The target is a phage tail assembly chaperone from Clostridium.

Target sequence: MTNALDLLLGNEELLQKPSKEFIVRRLSRGDVEFKLTLEAVTMNQFKHIQQMCTDKRGTVDAIGVQVMLLTYGVREFNNKLAENKDKLQDTFTKLGVANSEGLVQKVLLPGEISTIASEITDLSGFGG

Starting binder sequence: SDDLDDDGGRLRVIVRIEKDGREYEFEFTSNRNRLPALLREIIREVSKILSPPETKLFRVVLAFILFFAKSSRLRRIPLGAGVDVYIKVRVER

Backbone model:
């Protein structure tokens, strides 16, 4: 007898987060694409963003929300991934930024940040 | 239109836009399990007033507010010089 959990366990690829590639054309050079791997973010990550970007009076730092969404949802900028630690630290040093939030804002234009954040939101199941 | 007393839970969302000295107000009601459709409906309406960049910025924040919303006080989302959006979510029985 098959139920939803049996279906899930028999098809473990269903557990992988939705992802997609995104190319930042402005930063691409010739045939070398500036390619980012966008991934869905977790409910706990969204909760953390809410906690960090909403003040006690209920004012939401909308740009902060977008930037933090990229730090979780763009694989190449995510400093919680062990495989990224050395590369990101070297990048922070060379570009004079302190963290992934600074990196995102130094590298990407506001319109690019907004577009990528929207894509991550859609991947996370909030889109239509 | 008709009274649906047994619905078990609904969201009422009030969105007020203050842009360039003008005010606009919208009210939306949806079932708690139809949040993606509610998001699209709200964006469809606010995009008539907000510029495309403002709408993109608001959409990300709106998804955040709707999916983690419980009955809450008014939240203010500044989107640029002279552009503020206020949103209030109520969970109703």
């Amino acid at each position: 007898m098959t139920n939803a959990l049996d279906l899930l366990l028999g098809n473990e690829e269903l557990l992988q987060k939705p992802s997609k590639e995104f190319i930042v054309r402005r930063l691409s050079r010739g045939d070398v694409e500036f390619k980012l791997t966008l991934e869905a973010v977790t409910m706990n990550q969204f909760k953390h963003i809410q906690q960090m970007c909403t003040d006690k009076r209920g004012t939401v730092d909308a740009i902060g929300v977008q930037v933090m969404l990229l730090t979780y949802g763009v694989r190449e900028f995510n400093n919680k991934l062990a495989e990224n630690k050395d590369k990101l630290q070297d990048t922070f040093t060379k570009l004079g930024v302190a963290n992934s939030e600074g990196l995102v804002q130094k590298v990407l234009l506001p319109g690019e940040i907004s577009t990528i954040a929207s894509e991550i939101t859609d991947l996370s199941g909030f889109g239509g | 239109s008709d009274d649906l007393d047994d619905d078990g839970g609904r969201l009422r969302v009030i969105v007020r836009i203050e842009k360039d000295g003008r005010e606009y107000e919208f009210e939306f009601t949806s079932n708690r399990n139809r949040l993606p459709a509610l998001l699209r409906e709200i964006i469809r309406e606010v995009s008539k007033i907000l510029s495309p960049p403002e709408t993109k910025l608001f959409r990300v924040v709106l998804a955040f507010i709707l999916f983690f919303a419980k009955s809450s006080r008014l939240r203010r989302i500044p989107l640029g010089a002279g552009v503020d959006v206020y949103i209030k979510v109520r969970v109703e029985r």

All structures described here are computed, and every effect on binding is judged from those predictions rather than measured.

The first candidate carries F67Y in the binder's second helix and ranks about level with the starting design. Tyrosine lies against target F126 just as phenylalanine does, and binder R75 picks up a contact with target G58. The added hydroxyl appears to contribute little, so the starting design remains the template, the running best on which each candidate is built.

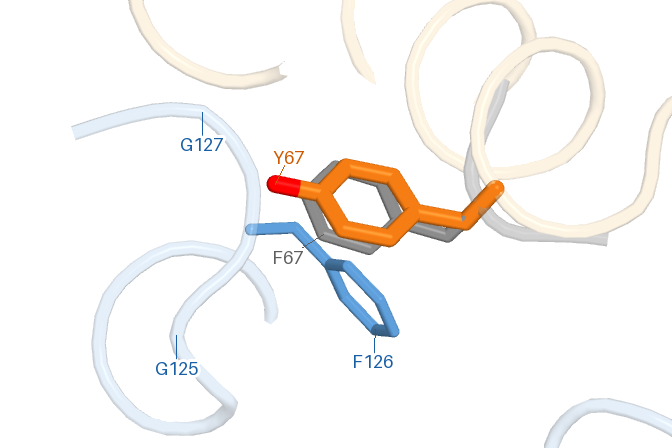
F67Y beside target G125, F126 and G127, with the old side chain in gray, the new one in orange and target residues in blue. Here and below, any dashes link polar atoms that lie close in one sampled model; the description keeps to bonds found in a majority of the models.

Combining F64I in helix 2 with R75F in strand 3 gives a candidate that outperforms the template in silico. Isoleucine keeps the old ring's contacts with target F46, I49 and Q50. Whereas R75 only grazes the target, F75 rests on its loop residues T54 and V60, and binder V61 also gains target V65. The added nonpolar packing is a plausible cause, though the two effects cannot be separated. Both replacements enter the template.

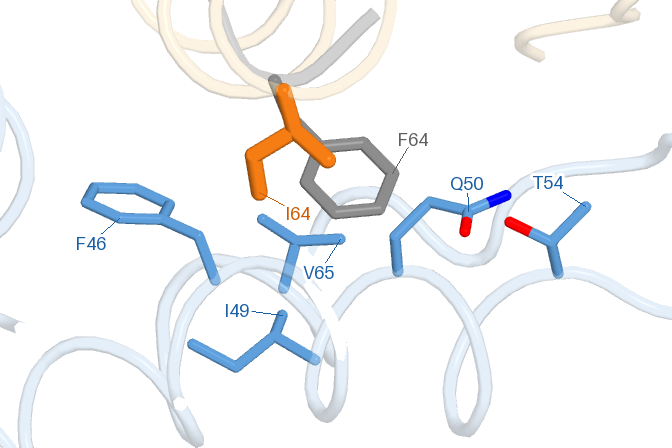
F64I with target F46, I49, Q50, T54 and V65.

K56R in helix 2, paired with S72D in a loop, leaves the ranking essentially unchanged. Binder K56 packs against target S114, which arginine hardly reaches despite keeping the positive charge. Position 72 has no stable contact as either serine or aspartate. Neither replacement is kept.

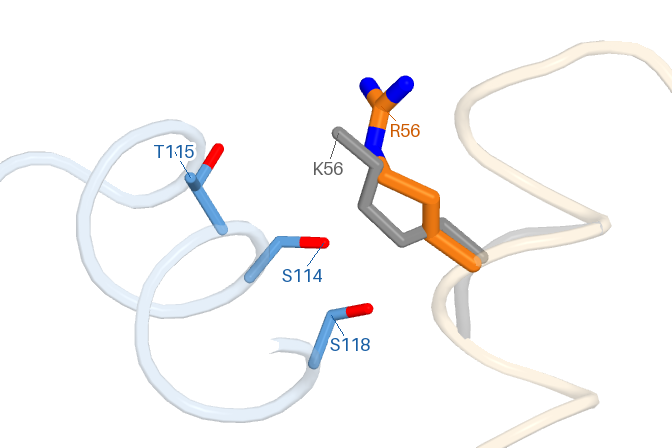
K56R with target S114, T115 and S118.

With V60R in helix 2 and F75E in strand 3, the candidate ranks far worse. In the template, binder V60 sits against target A117, and binder F75 against target T54 and V60. The candidate cannot be placed on the target with confidence, so its contacts are unknown. Putting charges at two nonpolar contact sites is probably costly, but either replacement could be mainly responsible.

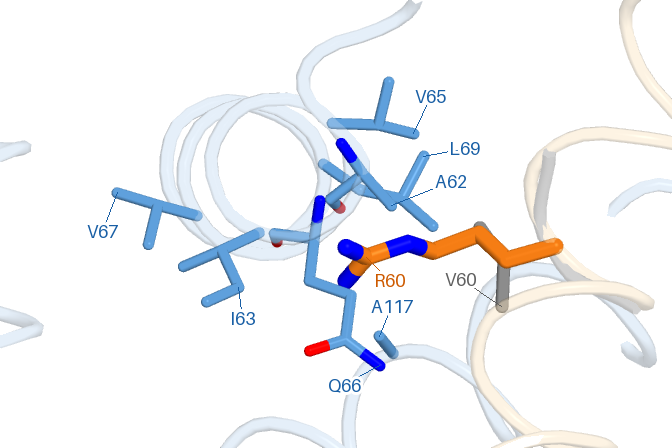
V60R, laid onto the template's pose, with nearby target residues including V65, Q66, L69 and A117.

G67G's neighbours aside, only one residue differs in the next candidate: F67G, in helix 2, which ranks better. The phenylalanine packs against target F126, while glycine merely brushes M43, F46 and F126. Elsewhere, binder I64 gains a backbone hydrogen bond to target Q50, and binder F75 also meets Q50. Binder R40 loses target G128, and binder F68 loses target F46. Glycine usually destabilizes a helix, but removing the ring may let this one settle more favorably against the target. G67 is carried forward.

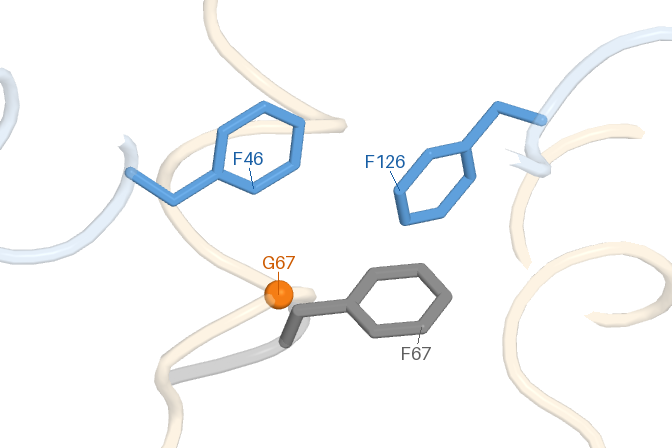
F67G with target F46 and F126.

I43V, in helix 1, makes no appreciable difference in silico. Neither side chain has a lasting contact with the target, which probably explains why the loss of one carbon goes unnoticed. The template retains I43.

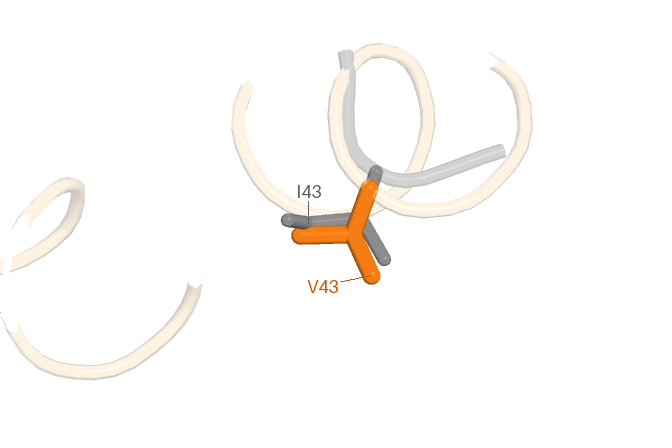
I43V, with no target residue close enough to be drawn.

The pairing of L39Q in helix 1 and F75V in strand 3 underperforms in silico. Binder L39 packs on target F126, which the polar glutamine scarcely contacts. Valine at 75 holds on to target V60 but gives up Q50 and T54. Hydrogen bonds from binder R59 to the target F126 backbone and from the binder I64 backbone to target Q50 also disappear. Binder F68 now meets target Q50, and binder R73 bonds to the target K56 backbone, but these gains apparently do not offset thinner packing at both sites.

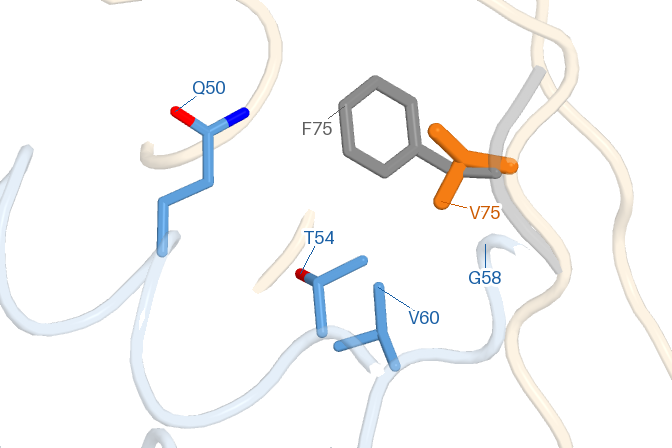
F75V with target Q50, T54, G58 and V60.

A candidate with L57V and V61M, both in helix 2, ranks worse than the template. Binder L57 spans target A62, I63 and Q66, whereas the shorter valine reaches only Q66. Methionine at 61 keeps target A62 and V65 and trades target V60 for Q66. Binder V60 gains target S118 and the binder I65 backbone bonds to target Q50, while binder F75 loses Q50. Both replacements are hydrophobic, which suggests that side-chain shape matters on this stretch of target helix.

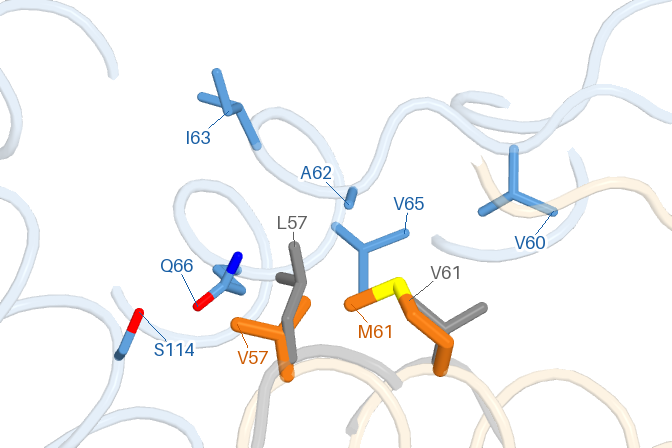
V61M and L57V with target V60, A62, I63, V65, Q66 and S114.

R40Y in helix 1 together with I65N in helix 2 underperforms by a wide margin in silico. Tyrosine loses the faint contact of R40 with target G128. Asparagine hydrogen bonds to target Q50, which I65 only skims, and binder F68 regains target F46. However, Q50 loses its contacts with the binder I64 backbone and binder F75, and binder K56 leaves target S114. The new hydrogen bond may come at the expense of its neighbors, although the contacts do not fully explain so large a drop.

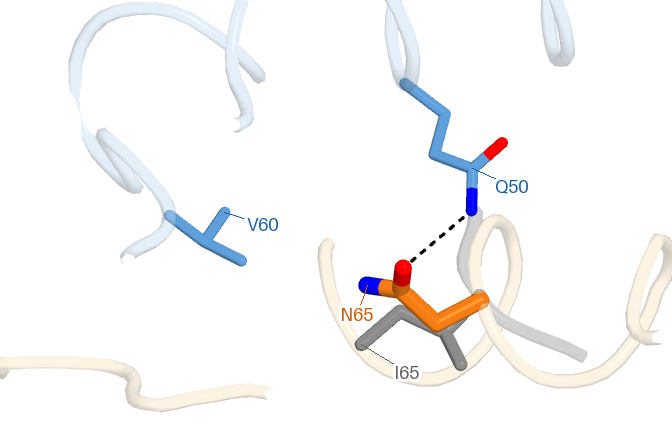
I65N with target Q50 and V60.

For R76T, in strand 3, the ranking holds steady. Threonine makes the same backbone-to-backbone hydrogen bonds with target G58 and V60 as arginine. Because this pairing uses main-chain atoms, it can plausibly accept different side chains. R76 stays in the template.

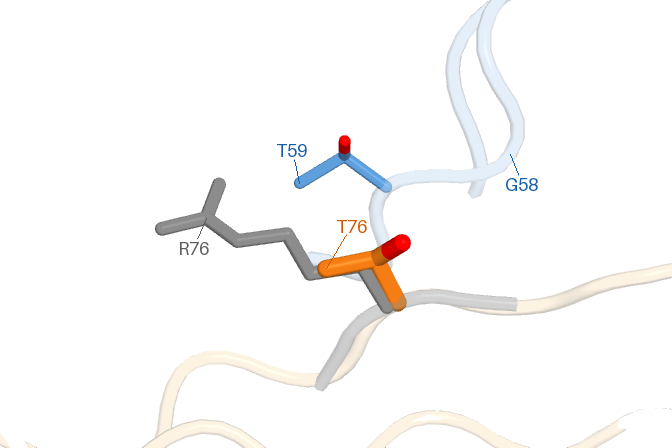
R76T with target G58 and T59.

Introducing I64T and G67L into helix 2 produces a candidate on a par with the template. Threonine preserves the contacts with target F46 and Q50, including the backbone hydrogen bond, but loses I49. Leucine packs against target M43, F46 and F126, which glycine hardly meets. Binder R59, V60 and F68 gain target S118, V65 and F46 respectively, while binder K56, V60 and F75 lose target S114, A117 and Q50. Gains and losses may cancel, and neither replacement is adopted.

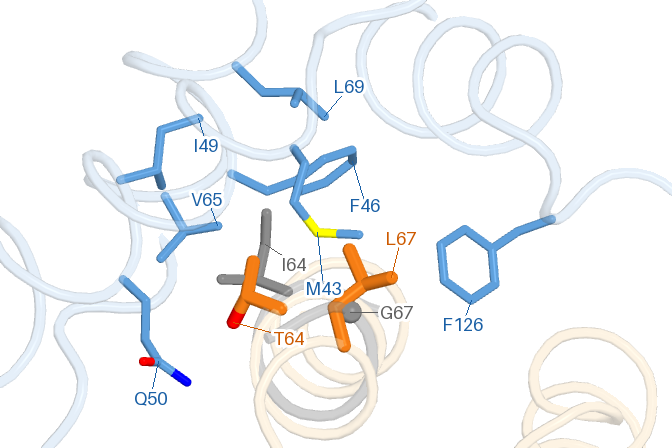
I64T and G67L with target residues including M43, F46, I49, Q50 and F126.

When L35I in helix 1 accompanies I65R in helix 2, the candidate ranks worse. Isoleucine at 35 makes firmer contact with target F126 than leucine does, and arginine at 65 stays as marginal to target Q50 as its predecessor. Binder R73 gains a hydrogen bond to the target K56 backbone, but those from binder K56 to target T115 and from the binder I64 backbone to target Q50 are lost. A charge may be unwelcome at 65, though the local contacts leave the cause uncertain.

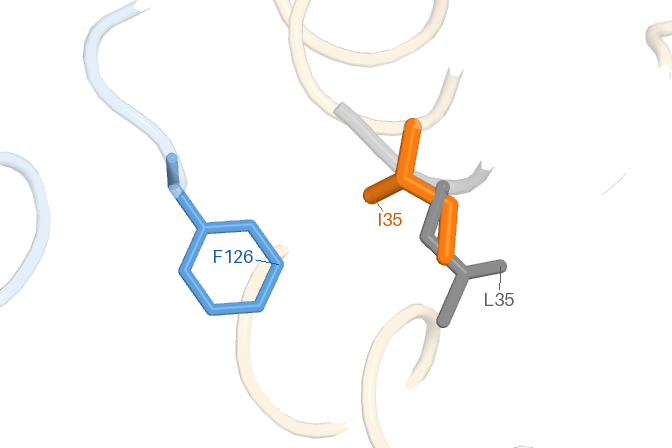
L35I beside target F126.

I65Y in helix 2 with F75T in strand 3 neither outperforms nor underperforms the template in silico. Tyrosine turns a glancing contact into packing on target Q50 and V60, and hydrogen bonds to T54. Threonine gives up the hold of F75 on those same residues and only skirts target G58 and V60. Binder V61 and I64 also stop packing on target V60 and Q50 respectively. One ring seems to stand in for the other over this patch, and the template is unchanged.

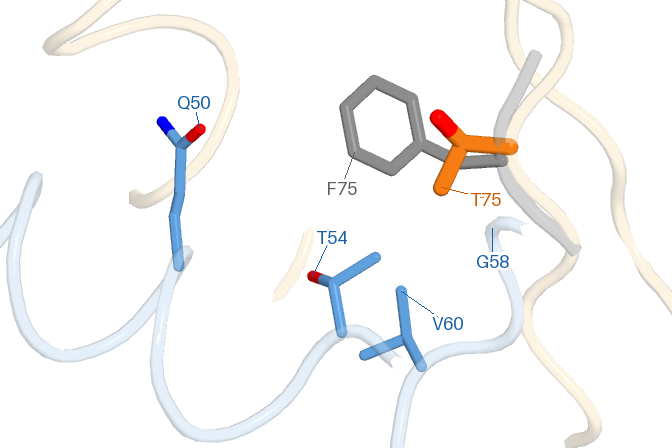
F75T with target Q50, T54, G58 and V60.

The adjacent strand 3 replacements F75D and R76V rank much worse. Aspartate retains target V60 but not Q50 or T54, and the binder I64 backbone no longer bonds to target Q50. Valine keeps the main-chain pairing with target G58 and V60. Since position 76 tolerates the similarly shaped threonine, suspicion falls on the aspartate, which is costly to shield from water beside a nonpolar residue. The candidate with F75E also fares very poorly, though neither acid is tested alone.

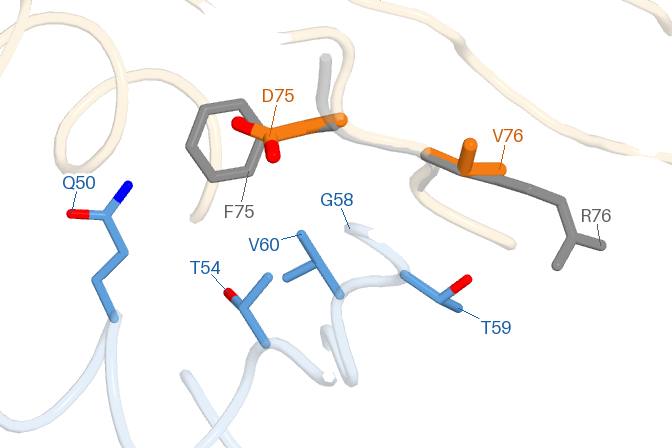
F75D and R76V with target Q50, T54, G58, T59 and V60.

Together, I65F and F68L in helix 2 outperform the template in silico. Phenylalanine at 65 packs on target Q50 and V60, where isoleucine is marginal. Binder F68 lies on target M43 and K47 with a backbone hydrogen bond to Q50; leucine lacks that bond but packs against M43, F46, K47 and Q50. Binder L66, R73 and F75 gain target F126, K56 and G58 respectively, while binder V61 loses target V60 and binder I64 loses Q50. Moving the ring from 68 to 65 seems to improve the fit, and both replacements join the template.

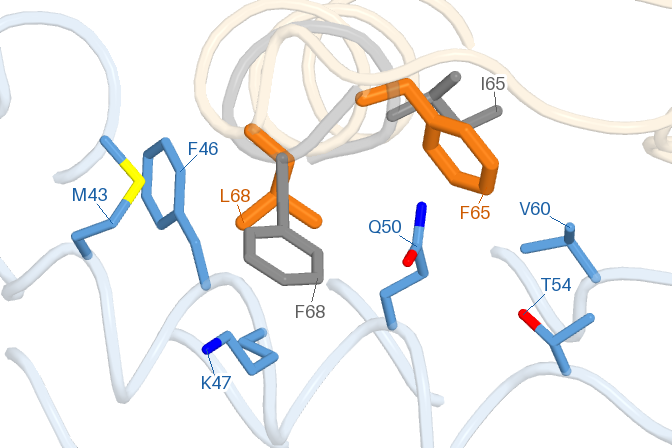
F68L and I65F with target M43, F46, K47, Q50, T54 and V60.

S1P at the binder's N terminus, combined with G67F in helix 2, ranks worse. Residue 1 makes no persistent contact in either form. The restored phenylalanine packs on target M43, F46 and F126, all barely within glycine's reach, and binder V61 regains target V60, but binder L68 loses target F46. In line with the F67G result, the ring probably interferes with how its neighbors fit, even while making contacts of its own.

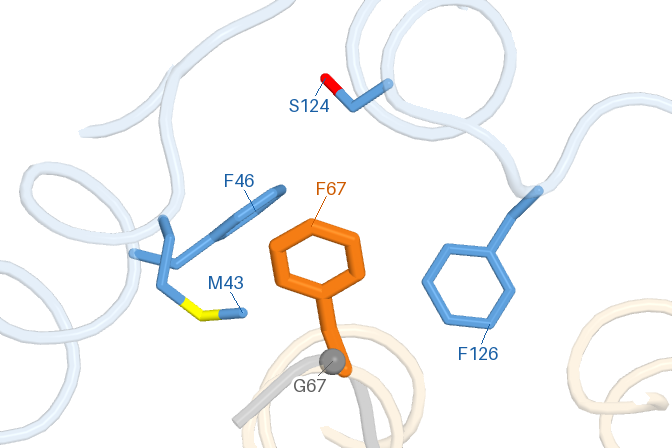
G67F with target M43, F46, S124 and F126.

A candidate bearing V61W and L68V in helix 2 underperforms heavily in silico. Tryptophan keeps target V65 but exchanges A62 for target V60, and valine at 68 keeps target M43, F46 and K47 but falls short of Q50. Binder V60 gains target Q66, while binder F65 loses both target Q50 and V60. The bulky tryptophan may displace F65, and valine is less suited to a helix than leucine, so either could contribute.

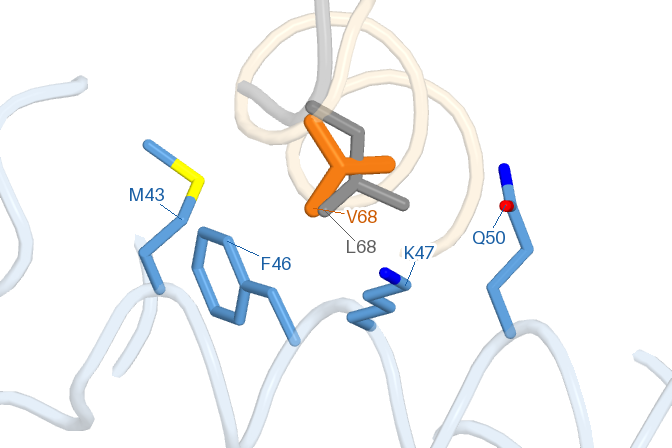
L68V with target M43, F46, K47 and Q50.

The best design overall is the template carrying F64I, I65F, G67 in place of F67, F68L and R75F. It ranks far better than the starting design, and its interface is predicted with confidence.

Final binder sequence: SDDLDDDGGRLRVIVRIEKDGREYEFEFTSNRNRLPALLREIIREVSKILSPPETKLFRVVLAIFLGLAKSSRLFRIPLGAGVDVYIKVRVER

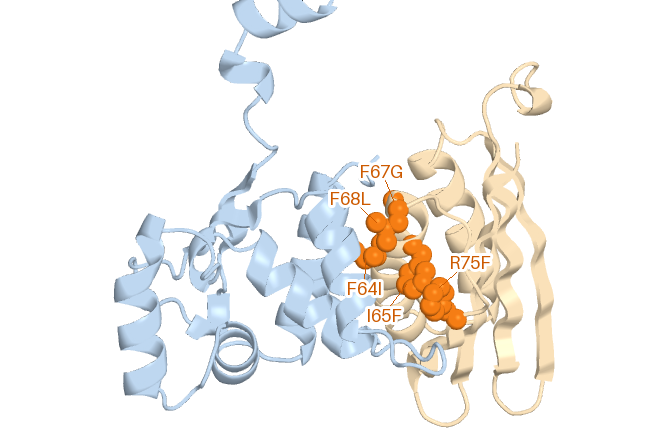
The final complex, with the target in pale blue, the binder in pale orange and side chains that differ from the start as orange spheres.

Against this target, the predictions favor a largely hydrophobic second helix with closely matched side chains. Binder L57 covers target A62, I63 and Q66, and compact valines at 60 and 61 meet target L69 and A117, and A62 and V65, respectively. Binder I64 rests on target F46 and L69, and binder L68 spans target M43, F46, K47 and Q50. Aromatic rings at binder 65 and 75 are favored over the patch formed by target Q50, T54 and V60, while nonpolar binder L35, L39, A63 and L66 surround target F126.

The modelled interface also keeps several polar links. Binder R59 forms a salt bridge with target D122, and binder K56 and R73 hydrogen bond to target T115 and the target K56 backbone respectively. The main chain at binder 76 pairs with target G58 and V60 as either arginine or threonine, with binder I77 and P78 packing alongside.

The predictions favor glycine over an aromatic ring at binder 67. More tentatively, because these replacements come in pairs, they disfavor acids at 75, arginine at 60, asparagine or arginine at 65, glutamine at 39, larger residues at 61, and shortening the leucines at 57 and 68.